# Antibody Fv variants against the Aspergillus RBP protein

The site on the RBP protein from Aspergillus posed a mixed chemical problem. It consisted largely of loops and short strands, with hydrophobic side chains lying among polar and charged ones. A binder had to cover the nonpolar surface while replacing the hydrogen bonds that polar groups lose when water is displaced.

Target sequence: MAAAAAAMTPPPPTEILHLDTATGYRWILSEAERAHIASLLKTETDAITIRGNIMTQERRVCTHCGKHSGLDDLVHNALALGIHSDDFMLDVLQHGPKNTSPPHNLLCSNCGEQHEGTFMWIPALPW

Starting Fv: VH: QVQLVQSGAEVKKPGASVKVSCKASGYTFTDFVINWMRQAPGQGLEWMGWIVTLFGYPTYADKFQGRVTFTLDTSISTAYMELSRLRSDDTAVYYCARNGSYEHFWIIAYWGQGTLVTVSS VL: DVVMTQSPLSLPVTLGQPASISCRSSQSLLDSDGKNLLHWYLQKPGQSPQLLIYLGSNRESGVPDRFSGSGSGTDFTLKISRVEAEDVGVYYCMQTDELPYTFGQGTKLEIK

In silico complex, binder last:
């Protein structure tokens, strides 16, 4: 059921970044993600200016509802847990993260199901 | 319980390279980053960079870019720092250190014992 | 790079008396969450640095309550209410707001 739904939904863009010692995955911000983030932060879509964010993990598909993991899930999780203010999240979405995140779980913002894998941001340096 | 044990002191000539090891225990190695710092005799501390142990991604302070390499052997929970084209002013104690827990991830909390590297003619 | 400036660089104190160390940053260390990304370390003679205070004012586990941190933005202070012999060493402030991470020059505390 969830796997069949995922096959029908086109994946949002991801850029594979090959470094000397590692592979990074830039989750390119889709229109759907941008709109959802703007709603979550109560701001305009054009205030969200980063192209995407570099993750240590490729995107996942929610096994329950078929949503592709995105930057909107990261924002949703941070706000729901109360660990970051709206202003902090907007700053990151304009300038990129300054430090790596801890490795963490990621919950689907649509249904609450946990995505498989471990997720980390890394700072955006020239790549 | 968290412990970082570094390799022993080294004496090197100018132009050589040195590789310092940092063996971690008491935690899941890939859940944290390893920072590298140095301290010249009688001087302050200087951050050299870090390596994200989860997928082996190093970040270097600009001052050391091109001379320093961070590597890992995750099978033995060990990080390495190699500094090349050594000069006498690279004489320092070199430290590895791990960041704190989740909400304090930006805080360098656990330090190795240090490794003295002496560069002399 | 964020420049961290400590004063004094040398701090002789009498046992049982208070001590105060200043740290100033070249830019605000207050993040958008209202957290000050400024930390204090003590390096006792012959030892590795040990964390004392994190995020401006929080004592690390096991640190005596005679140590306190205060300040915000660009100006921070570490205070020791009553100096003990075991407090001898070099104190460093460190910022983790921007890469590269940077330290103050250190303040050497000695018993006079």
């Amino acid at each position: 059921m969830a796997a069949a739904a995922a096959a029908m939904t086109p994946p949002p863009p991801t850029e594979i970044l090959h470094l000397d010692t590692a592979t990074g995955y830039r989750w390119i911000l889709s229109e759907a993600e941008r709109a959802h983030i703007a709603s979550l932060l109560k701001t305009e879509t054009d205030a969200i200016t980063i192209r995407g964010n570099i993750m240590t993990q490729e995107r996942r598909v929610c096994t329950h509802c078929g949503k592709h993991s995105g930057l909107d899930d990261l924002v949703h999780n941070a706000l729901a847990l109360g660990i970051h203010s709206d202003d902090f999240m907007l700053d990151v979405l304009q300038h990129g993260p300054k430090n790596t995140s801890p490795p963490h779980n990621l919950l689907c913002s649509n249904c609450g199901e946990q995505h498989e894998g471990t997720f980390m941001w890394i700072p955006a340096l020239p790549w | 319980q968290v412990q970082l044990v570094q390799s022993g002191a080294e004496v090197k000539k100018p132009g050589a390279s040195v590789k310092v090891s940092c063996k971690a225990s008491g935690y899941t190695f890939t859940d944290f980053v390893i920072n590298w710092m140095r301290q010249a005799p009688g001087q302050g501390l200087e951050w050299m960079g870090w390596i994200v142990t989860l997928f082996g991604y190093p970040t270097y302070a600009d001052k050391f870019q091109g001379r320093v390499t961070f590597t890992l052997d995750t099978s033995i929970s060990t990080a390495y720092m190699e500094l090349s084209r050594l000069r006498s002013d690279d004489t320092a104690v070199y430290y590895c250190a791990r960041n704190g827990s989740y909400e304090h991830f930006w805080i360098i909390a656990y330090w190795g014992q240090g490794t003295l590297v002496t560069v002399s003619s | 790079d964020v420049v961290m400036t400590q004063s004094p660089l040398s701090l002789p104190v009498t046992l049982g008396q208070p001590a105060s160390i200043s740290c100033r940053s070249s830019q605000s260390l207050l993040d958008s969450d209202g957290k000050n990304l400024l930390h204090w370390y003590l390096q006792k003679p012959g030892q590795s640095p040990q964390l004392l205070i994190y995020l401006g004012s929080n004592r690390e586990s096991g640190v005596p309550d005679r140590f306190s941190g205060s300040g915000s933005g660009t100006d921070f202070t570490l205070k020791i209410s009553r100096v003990e012999a075991e407090d001898v060493g070099v104190y460093y402030c460190m910022q983790t707001d921007e890469l590269p991470y940077t330290f103050g020059q250190g303040t050497k505390l000695e018993i006079k």

All structures and binding changes described here were computed from modelled interfaces, and none was measured. HC and LC mark the binder's heavy and light chains, and residues without either label belong to the target. Numbering is sequential along each chain and follows no antibody scheme. Each trial was made on, and compared with, the best design so far.

## Trial 1: HC Y57->S

HC Y57->S, in CDR-H2, reduced predicted binding. The mutation exchanged a broad aromatic ring for a small hydroxyl side chain. Neither the starting design nor the variant could be placed reliably on the target, so no particular contact could be blamed, although serine offered much less surface to bury.

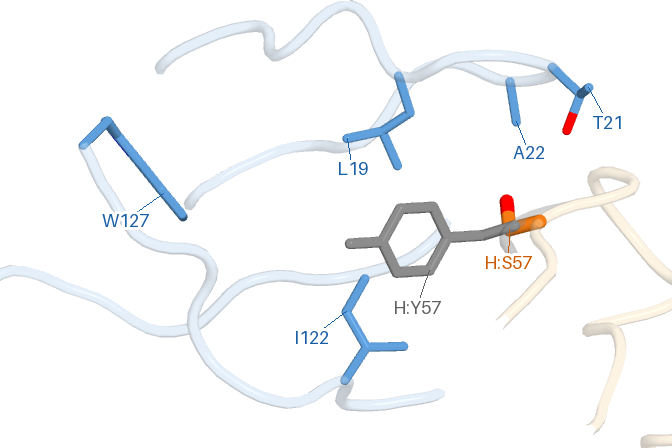
HC Y57->S with target L19, T21, A22, I122 and W127, showing the old side chain in gray, the new one in orange and the target residues in blue. These views use one predicted model apiece and draw its polar contacts as dashes; the text goes by what most predictions agree on, which may be fewer bonds.

## Trial 2: LC S32->I

Predicted binding was reduced by LC S32->I in CDR-L1. Isoleucine put a bulkier, beta-branched hydrocarbon in place of a small polar group. It may have crowded the loop or restricted its shape, but the binding geometry was uncertain both before and after.

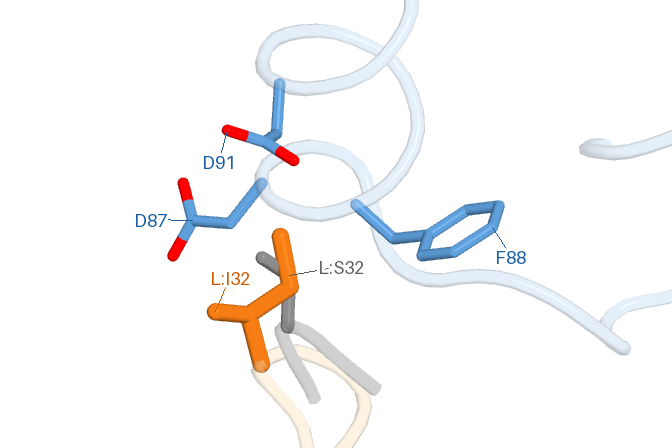
LC S32->I, shown with target D87, F88 and D91.

## Trial 3: HC Y57->D

With HC Y57->D, predicted binding was reduced, and the model again settled on no dependable arrangement. Aspartate and serine differ in charge, but both are short and polar. Their shared outcome suggested that the size or aromatic character of tyrosine mattered at this CDR-H2 position.

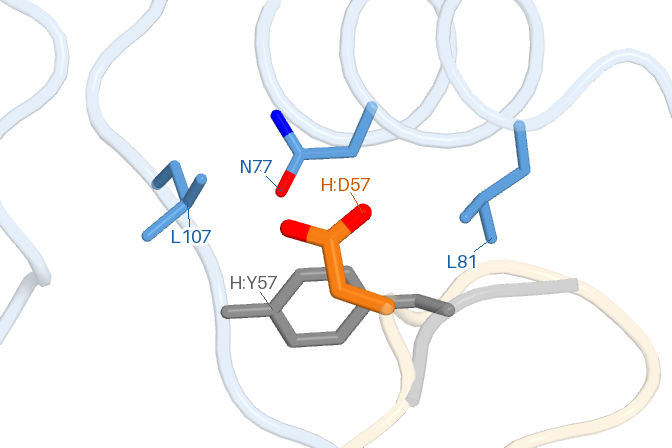
HC Y57->D with target N77, L81 and L107, the old binder superimposed on the new pose.

## Trial 4: LC Y101->L

The CDR-L3 mutation LC Y101->L reduced predicted binding. Leucine kept some hydrophobic bulk but gave up both the flat ring and the hydrogen-bonding hydroxyl. Without a trustworthy complex for either design, the effects of those losses could not be separated.

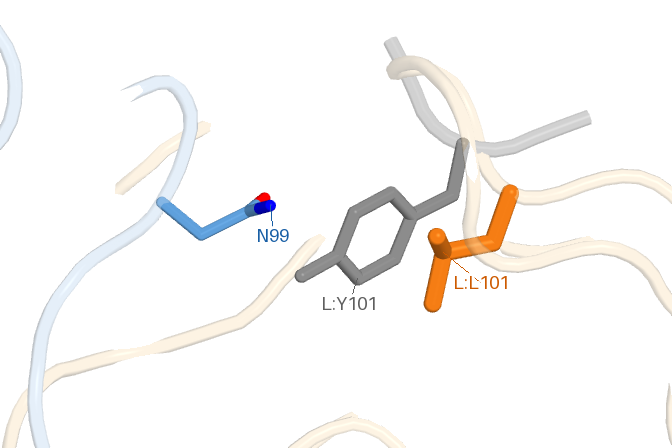
LC Y101->L beside target N99.

## Trial 5: HC L54->D

HC L54->D, in CDR-H2, led to reduced predicted binding. Aspartate resembles leucine in shape but carries a charge that is costly to remove from water. That cost was only a possible explanation, since the placement of both designs was unresolved. The starting design remained the best design so far.

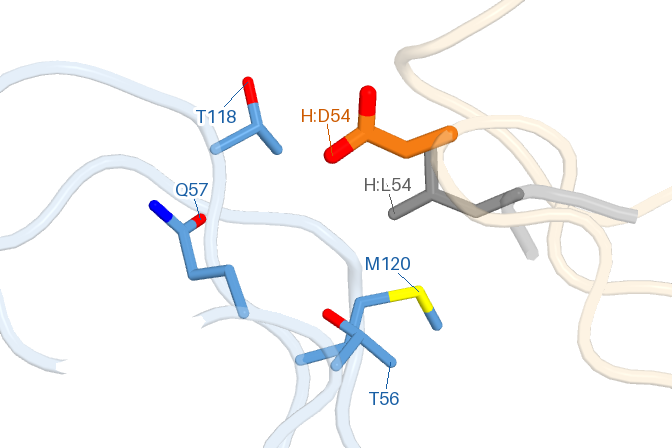
HC L54->D with target T56, Q57, T118 and M120.

## Trial 6: LC S32->G

LC S32->G improved predicted binding. Where the starting design had no well-defined position on the target, the variant had one, and the backbone of LC G32 formed a hydrogen bond to S85.

Glycine takes up little room and allows backbone angles that other residues disfavor. Together with the loss seen for isoleucine, this suggested that CDR-L1 needed space or conformational freedom here to approach the target. The mutation was carried forward.

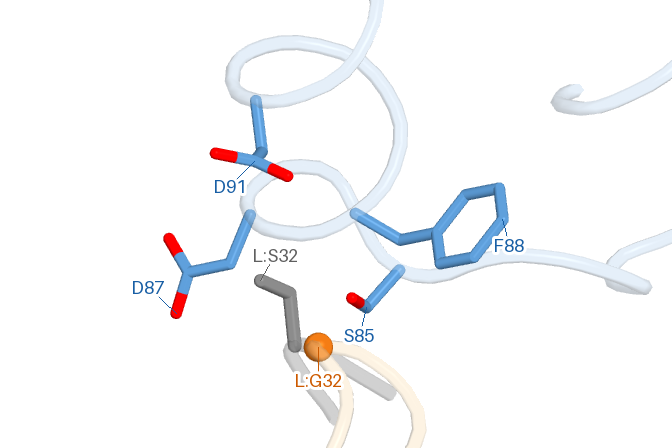
LC S32->G with target S85, D87, F88 and D91.

## Trial 7: HC W106->L

Predicted binding was greatly reduced by HC W106->L in CDR-H3. The tryptophan had rested against F88 and N99 and formed a hydrogen bond to the backbone of T100. With leucine, the complex could no longer be modelled with confidence. Leucine has neither the broad face of an indole nor its NH donor, so hydrophobicity alone appeared insufficient at this partly polar spot.

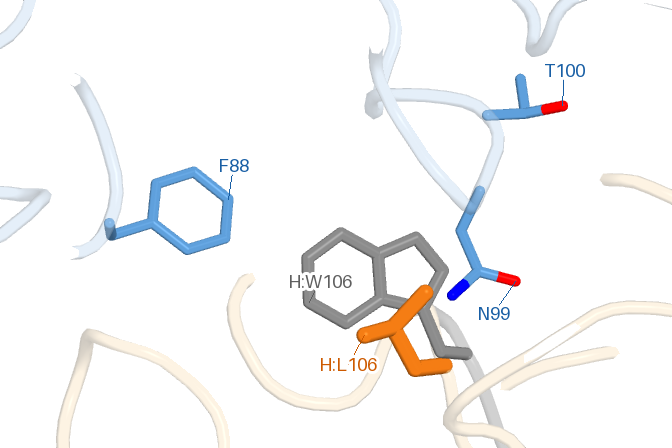
HC W106->L, shown with target F88, N99 and T100.

## Trial 8: HC F105->W

HC F105->W, at the neighboring CDR-H3 position, improved predicted binding. Phenylalanine had lain against S101, P102, P103 and M120. Tryptophan kept those contacts and added a hydrogen bond to T100, while HC W106 gained contact with P102.

Proline rings stack well on aromatic faces, and an indole can offer such a face while donating a hydrogen bond from its edge. That combination probably suited a target loop in which prolines followed threonine and serine. The mutation joined LC S32->G in the best design so far.

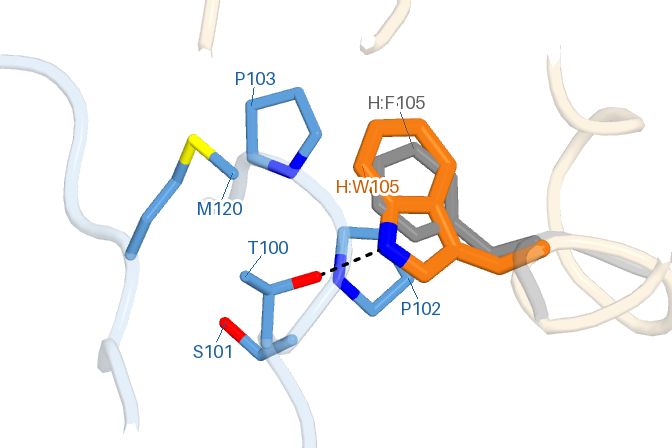
HC F105->W with target T100, S101, P102, P103 and M120.

## Trial 9: LC D33->Y

LC D33->Y, in CDR-L1, sharply reduced predicted binding. Aspartate had formed hydrogen bonds to H84 and to both the side chain and backbone of S85, while sitting against H84 and F88. Tyrosine replaced all of this with a contact to I83.

The changes spread beyond the mutated residue. LC G32 lost its backbone hydrogen bond to S85, LC D31 lost contact with F88, and HC W50 lost contact with P123. A new backbone hydrogen bond from LC D97 to N99 did not compensate. The compact carboxylate seemed to anchor CDR-L1 among closely spaced polar groups in a way that a large ring could not.

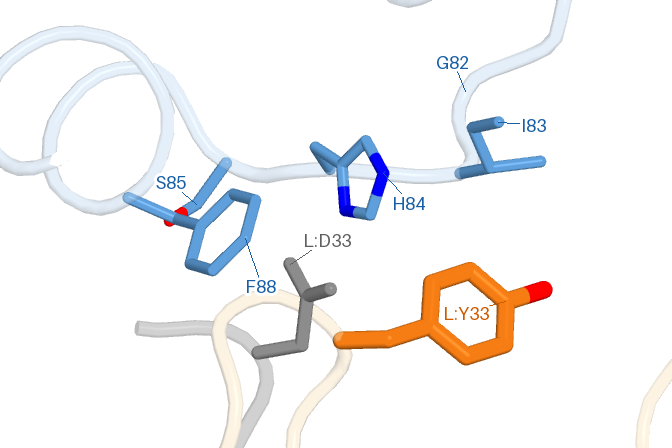
LC D33->Y with target G82, I83, H84, S85 and F88.

## Trial 10: LC P100->K

A large reduction in predicted binding followed LC P100->K in CDR-L3. The proline had made no persistent contact with the target, yet the lysine variant lacked a reliable binding geometry. Direct contacts did not explain the loss, which may have arisen within the antibody itself.

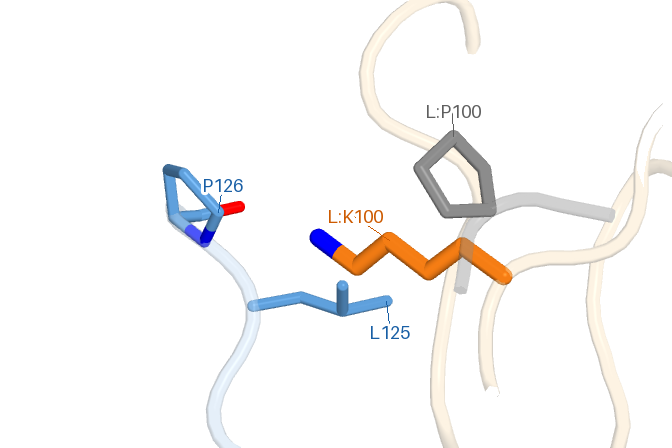
LC P100->K with target L125 and P126, the variant superimposed on the earlier design's pose.

## Trial 11: LC P100->S

LC P100->S strongly reduced predicted binding. There was again no stable target contact to lose, and again the placement of the Fv became uncertain. Because serine is small and neutral, the length and charge of lysine could not account for both results.

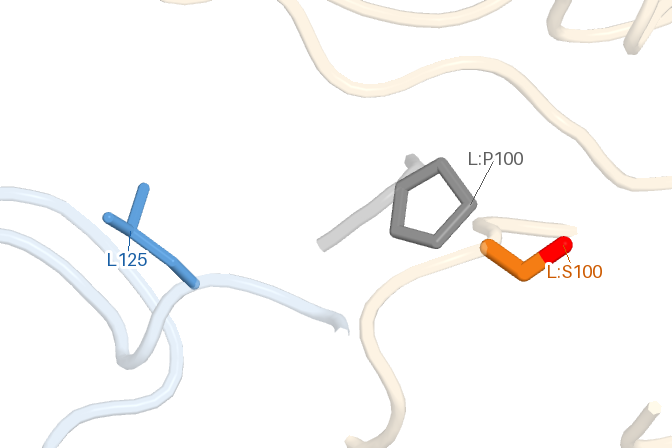
LC P100->S beside target L125.

## Trial 12: HC W106->G

With HC W106->G, predicted binding was greatly reduced. The tryptophan had contacted N99 and P102 and hydrogen-bonded to the backbone of T100. Glycine made only a backbone hydrogen bond to N99, and the Fv shifted on the target.

In CDR-H2, HC W50 parted from T100, HC V52 from M120 and HC Y57 from I122. HC L54 gained a backbone hydrogen bond to T21 and a contact with T56, without making up the difference. As with leucine, the result suggested that the indole helped hold the wider interface in position.

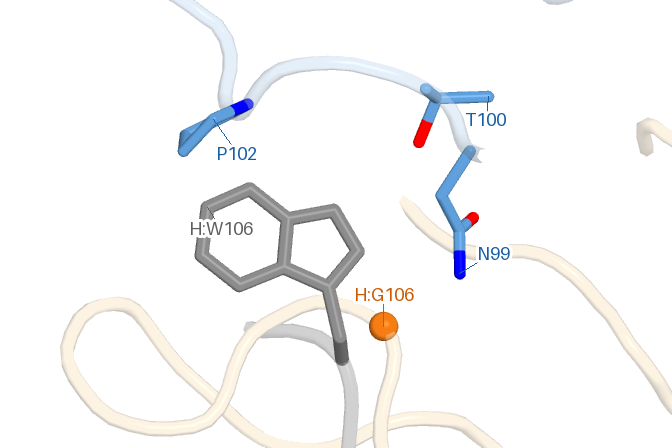
HC W106->G with target N99, T100 and P102.

## Trial 13: LC P100->Q

LC P100->Q left predicted binding essentially unchanged. Like proline, glutamine had no lasting contact with the target, although HC T59 lost its contact with L125. The result argued against a strict need for the proline ring, and the contacts did not reveal why glutamine was tolerated when lysine and serine were not. Proline was retained.

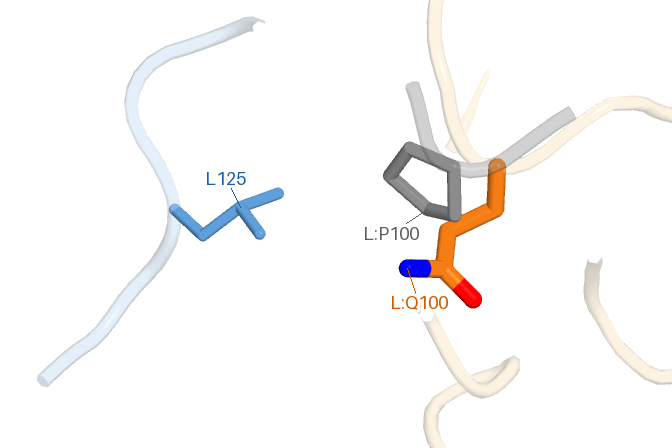
LC P100->Q, shown with target L125.

## Trial 14: HC D31->N

Predicted binding was about the same after HC D31->N in CDR-H1. Aspartate had only grazed P103, and its neutral counterpart did likewise, so the charge appeared to matter little at this edge of the interface. HC T59 again lost contact with L125 at no evident cost. The mutation was not carried forward.

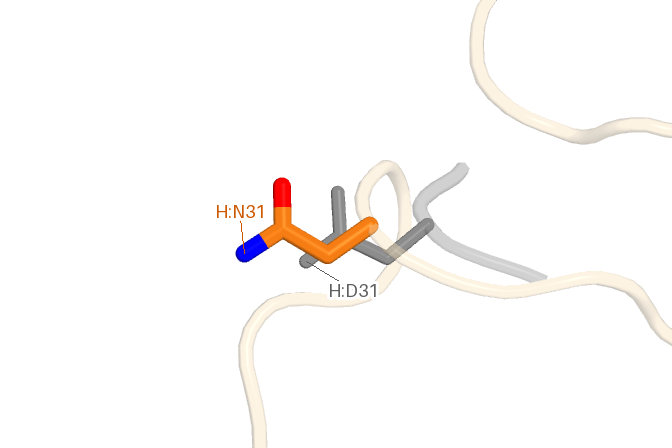
HC D31->N, with no target residue near enough to be drawn.

## Trial 15: LC D97->E

The CDR-L3 mutation LC D97->E left predicted binding effectively unchanged. Aspartate had formed a salt bridge with K98, and glutamate preserved it. The long, flexible lysine presumably accommodated the extra methylene group. The best design so far kept its aspartate.

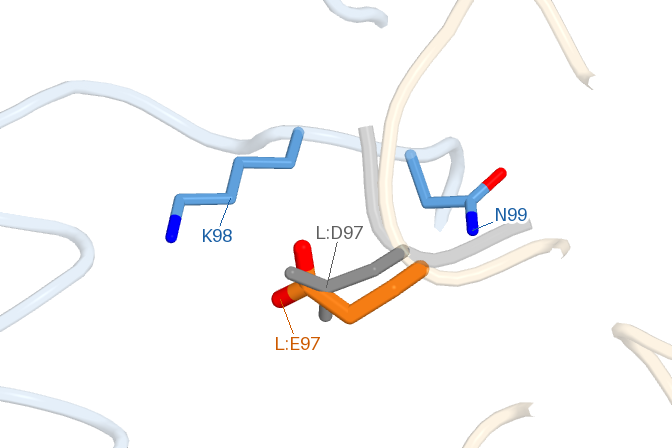
LC D97->E with target K98 and N99.

## Trial 16: HC F55->I

HC F55->I, in CDR-H2, greatly improved predicted binding. Phenylalanine had contacted T56 and M120, whereas isoleucine touched only T56. Its neighbors gained, however: HC L54 now met T56 and M120, and HC V52 reached I122. Farther away, HC W106 lost its contact with P102.

The phenyl ring may have propped CDR-H2 away from the hydrophobic surface around M120 and I122. On that reading, a smaller branched side chain gave up some contact of its own and let the loop as a whole fit more closely. The mutation was carried forward.

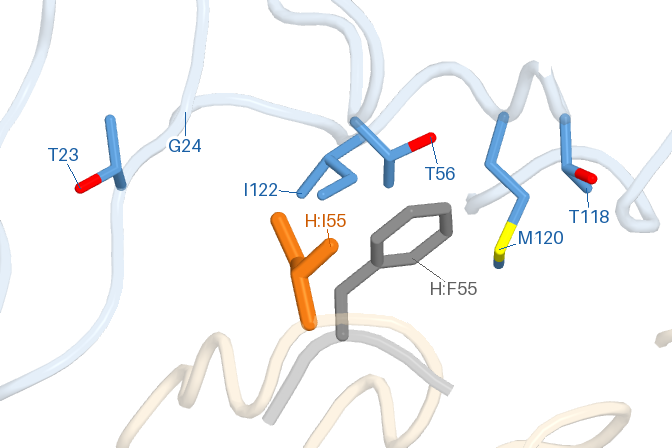
HC F55->I with target T23, G24, T56, T118, M120 and I122.

## Trial 17: HC W105->R

Predicted binding was sharply reduced by HC W105->R. Tryptophan had hydrogen-bonded to the side chain and backbone of T100 and covered S101, P102, P103 and M120. Arginine retained only the contacts with S101 and P102. In addition, HC W106 lost its hydrogen bond to the T100 backbone, and LC Y101 no longer lay against N99.

Arginine is large and can donate hydrogen bonds, but its flexible, charged side chain was probably a poor substitute for an aromatic ring against proline and methionine. Tryptophan was retained.

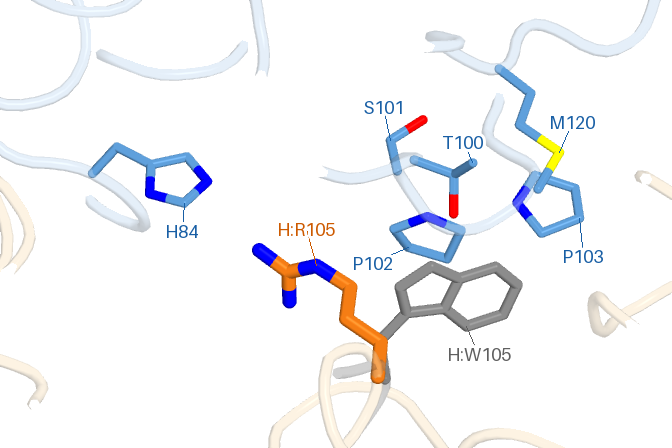
HC W105->R with target H84, T100, S101, P102, P103 and M120.

## The design with LC S32->G, HC F105->W and HC F55->I

The best design overall came from trial 16 and combined these mutations. Its predicted binding was greatly improved over the start, and its interface was modelled with confidence.

Final Fv: VH: QVQLVQSGAEVKKPGASVKVSCKASGYTFTDFVINWMRQAPGQGLEWMGWIVTLIGYPTYADKFQGRVTFTLDTSISTAYMELSRLRSDDTAVYYCARNGSYEHWWIIAYWGQGTLVTVSS VL: DVVMTQSPLSLPVTLGQPASISCRSSQSLLDGDGKNLLHWYLQKPGQSPQLLIYLGSNRESGVPDRFSGSGSGTDFTLKISRVEAEDVGVYYCMQTDELPYTFGQGTKLEIK

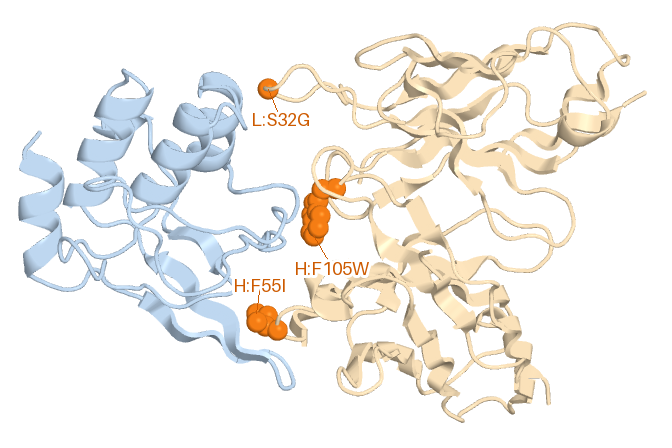
The whole final complex, with the target in pale blue, the binder in pale orange and the side chains that differ from the start as orange spheres.

## What the predictions favored at this site

Along the target loop from N99 to P103, the predictions favored tryptophan at both HC 105 and HC 106, where each combined broad contact with hydrogen bonding to T100. Nearby, LC Y101 met N99 through both packing and a hydrogen bond, and either acidic residue at LC 97 could pair with K98.

On the largely hydrophobic surface around L19, T56, M120 and I122, they favored aliphatic side chains at HC 54 and HC 55 and tyrosine at HC 57, which in the final model lay against L19, A22, G24 and I122. HC W50 and HC V52 added further contact, and framework HC Y60 hydrogen-bonded to D20, but these positions were not varied. At H84 and S85, the preference was for a compact polar fit, with glycine at LC 32 and aspartate at LC 33.

The changes to avoid, according to the predictions, were added bulk at LC 32 or LC 33, short polar residues at HC 54 or HC 57, and loss of the aromatic ring at HC 105, HC 106 or LC 101. LC P100 also called for caution despite having no steady target contact: glutamine was tolerated there, but lysine and serine greatly reduced predicted binding.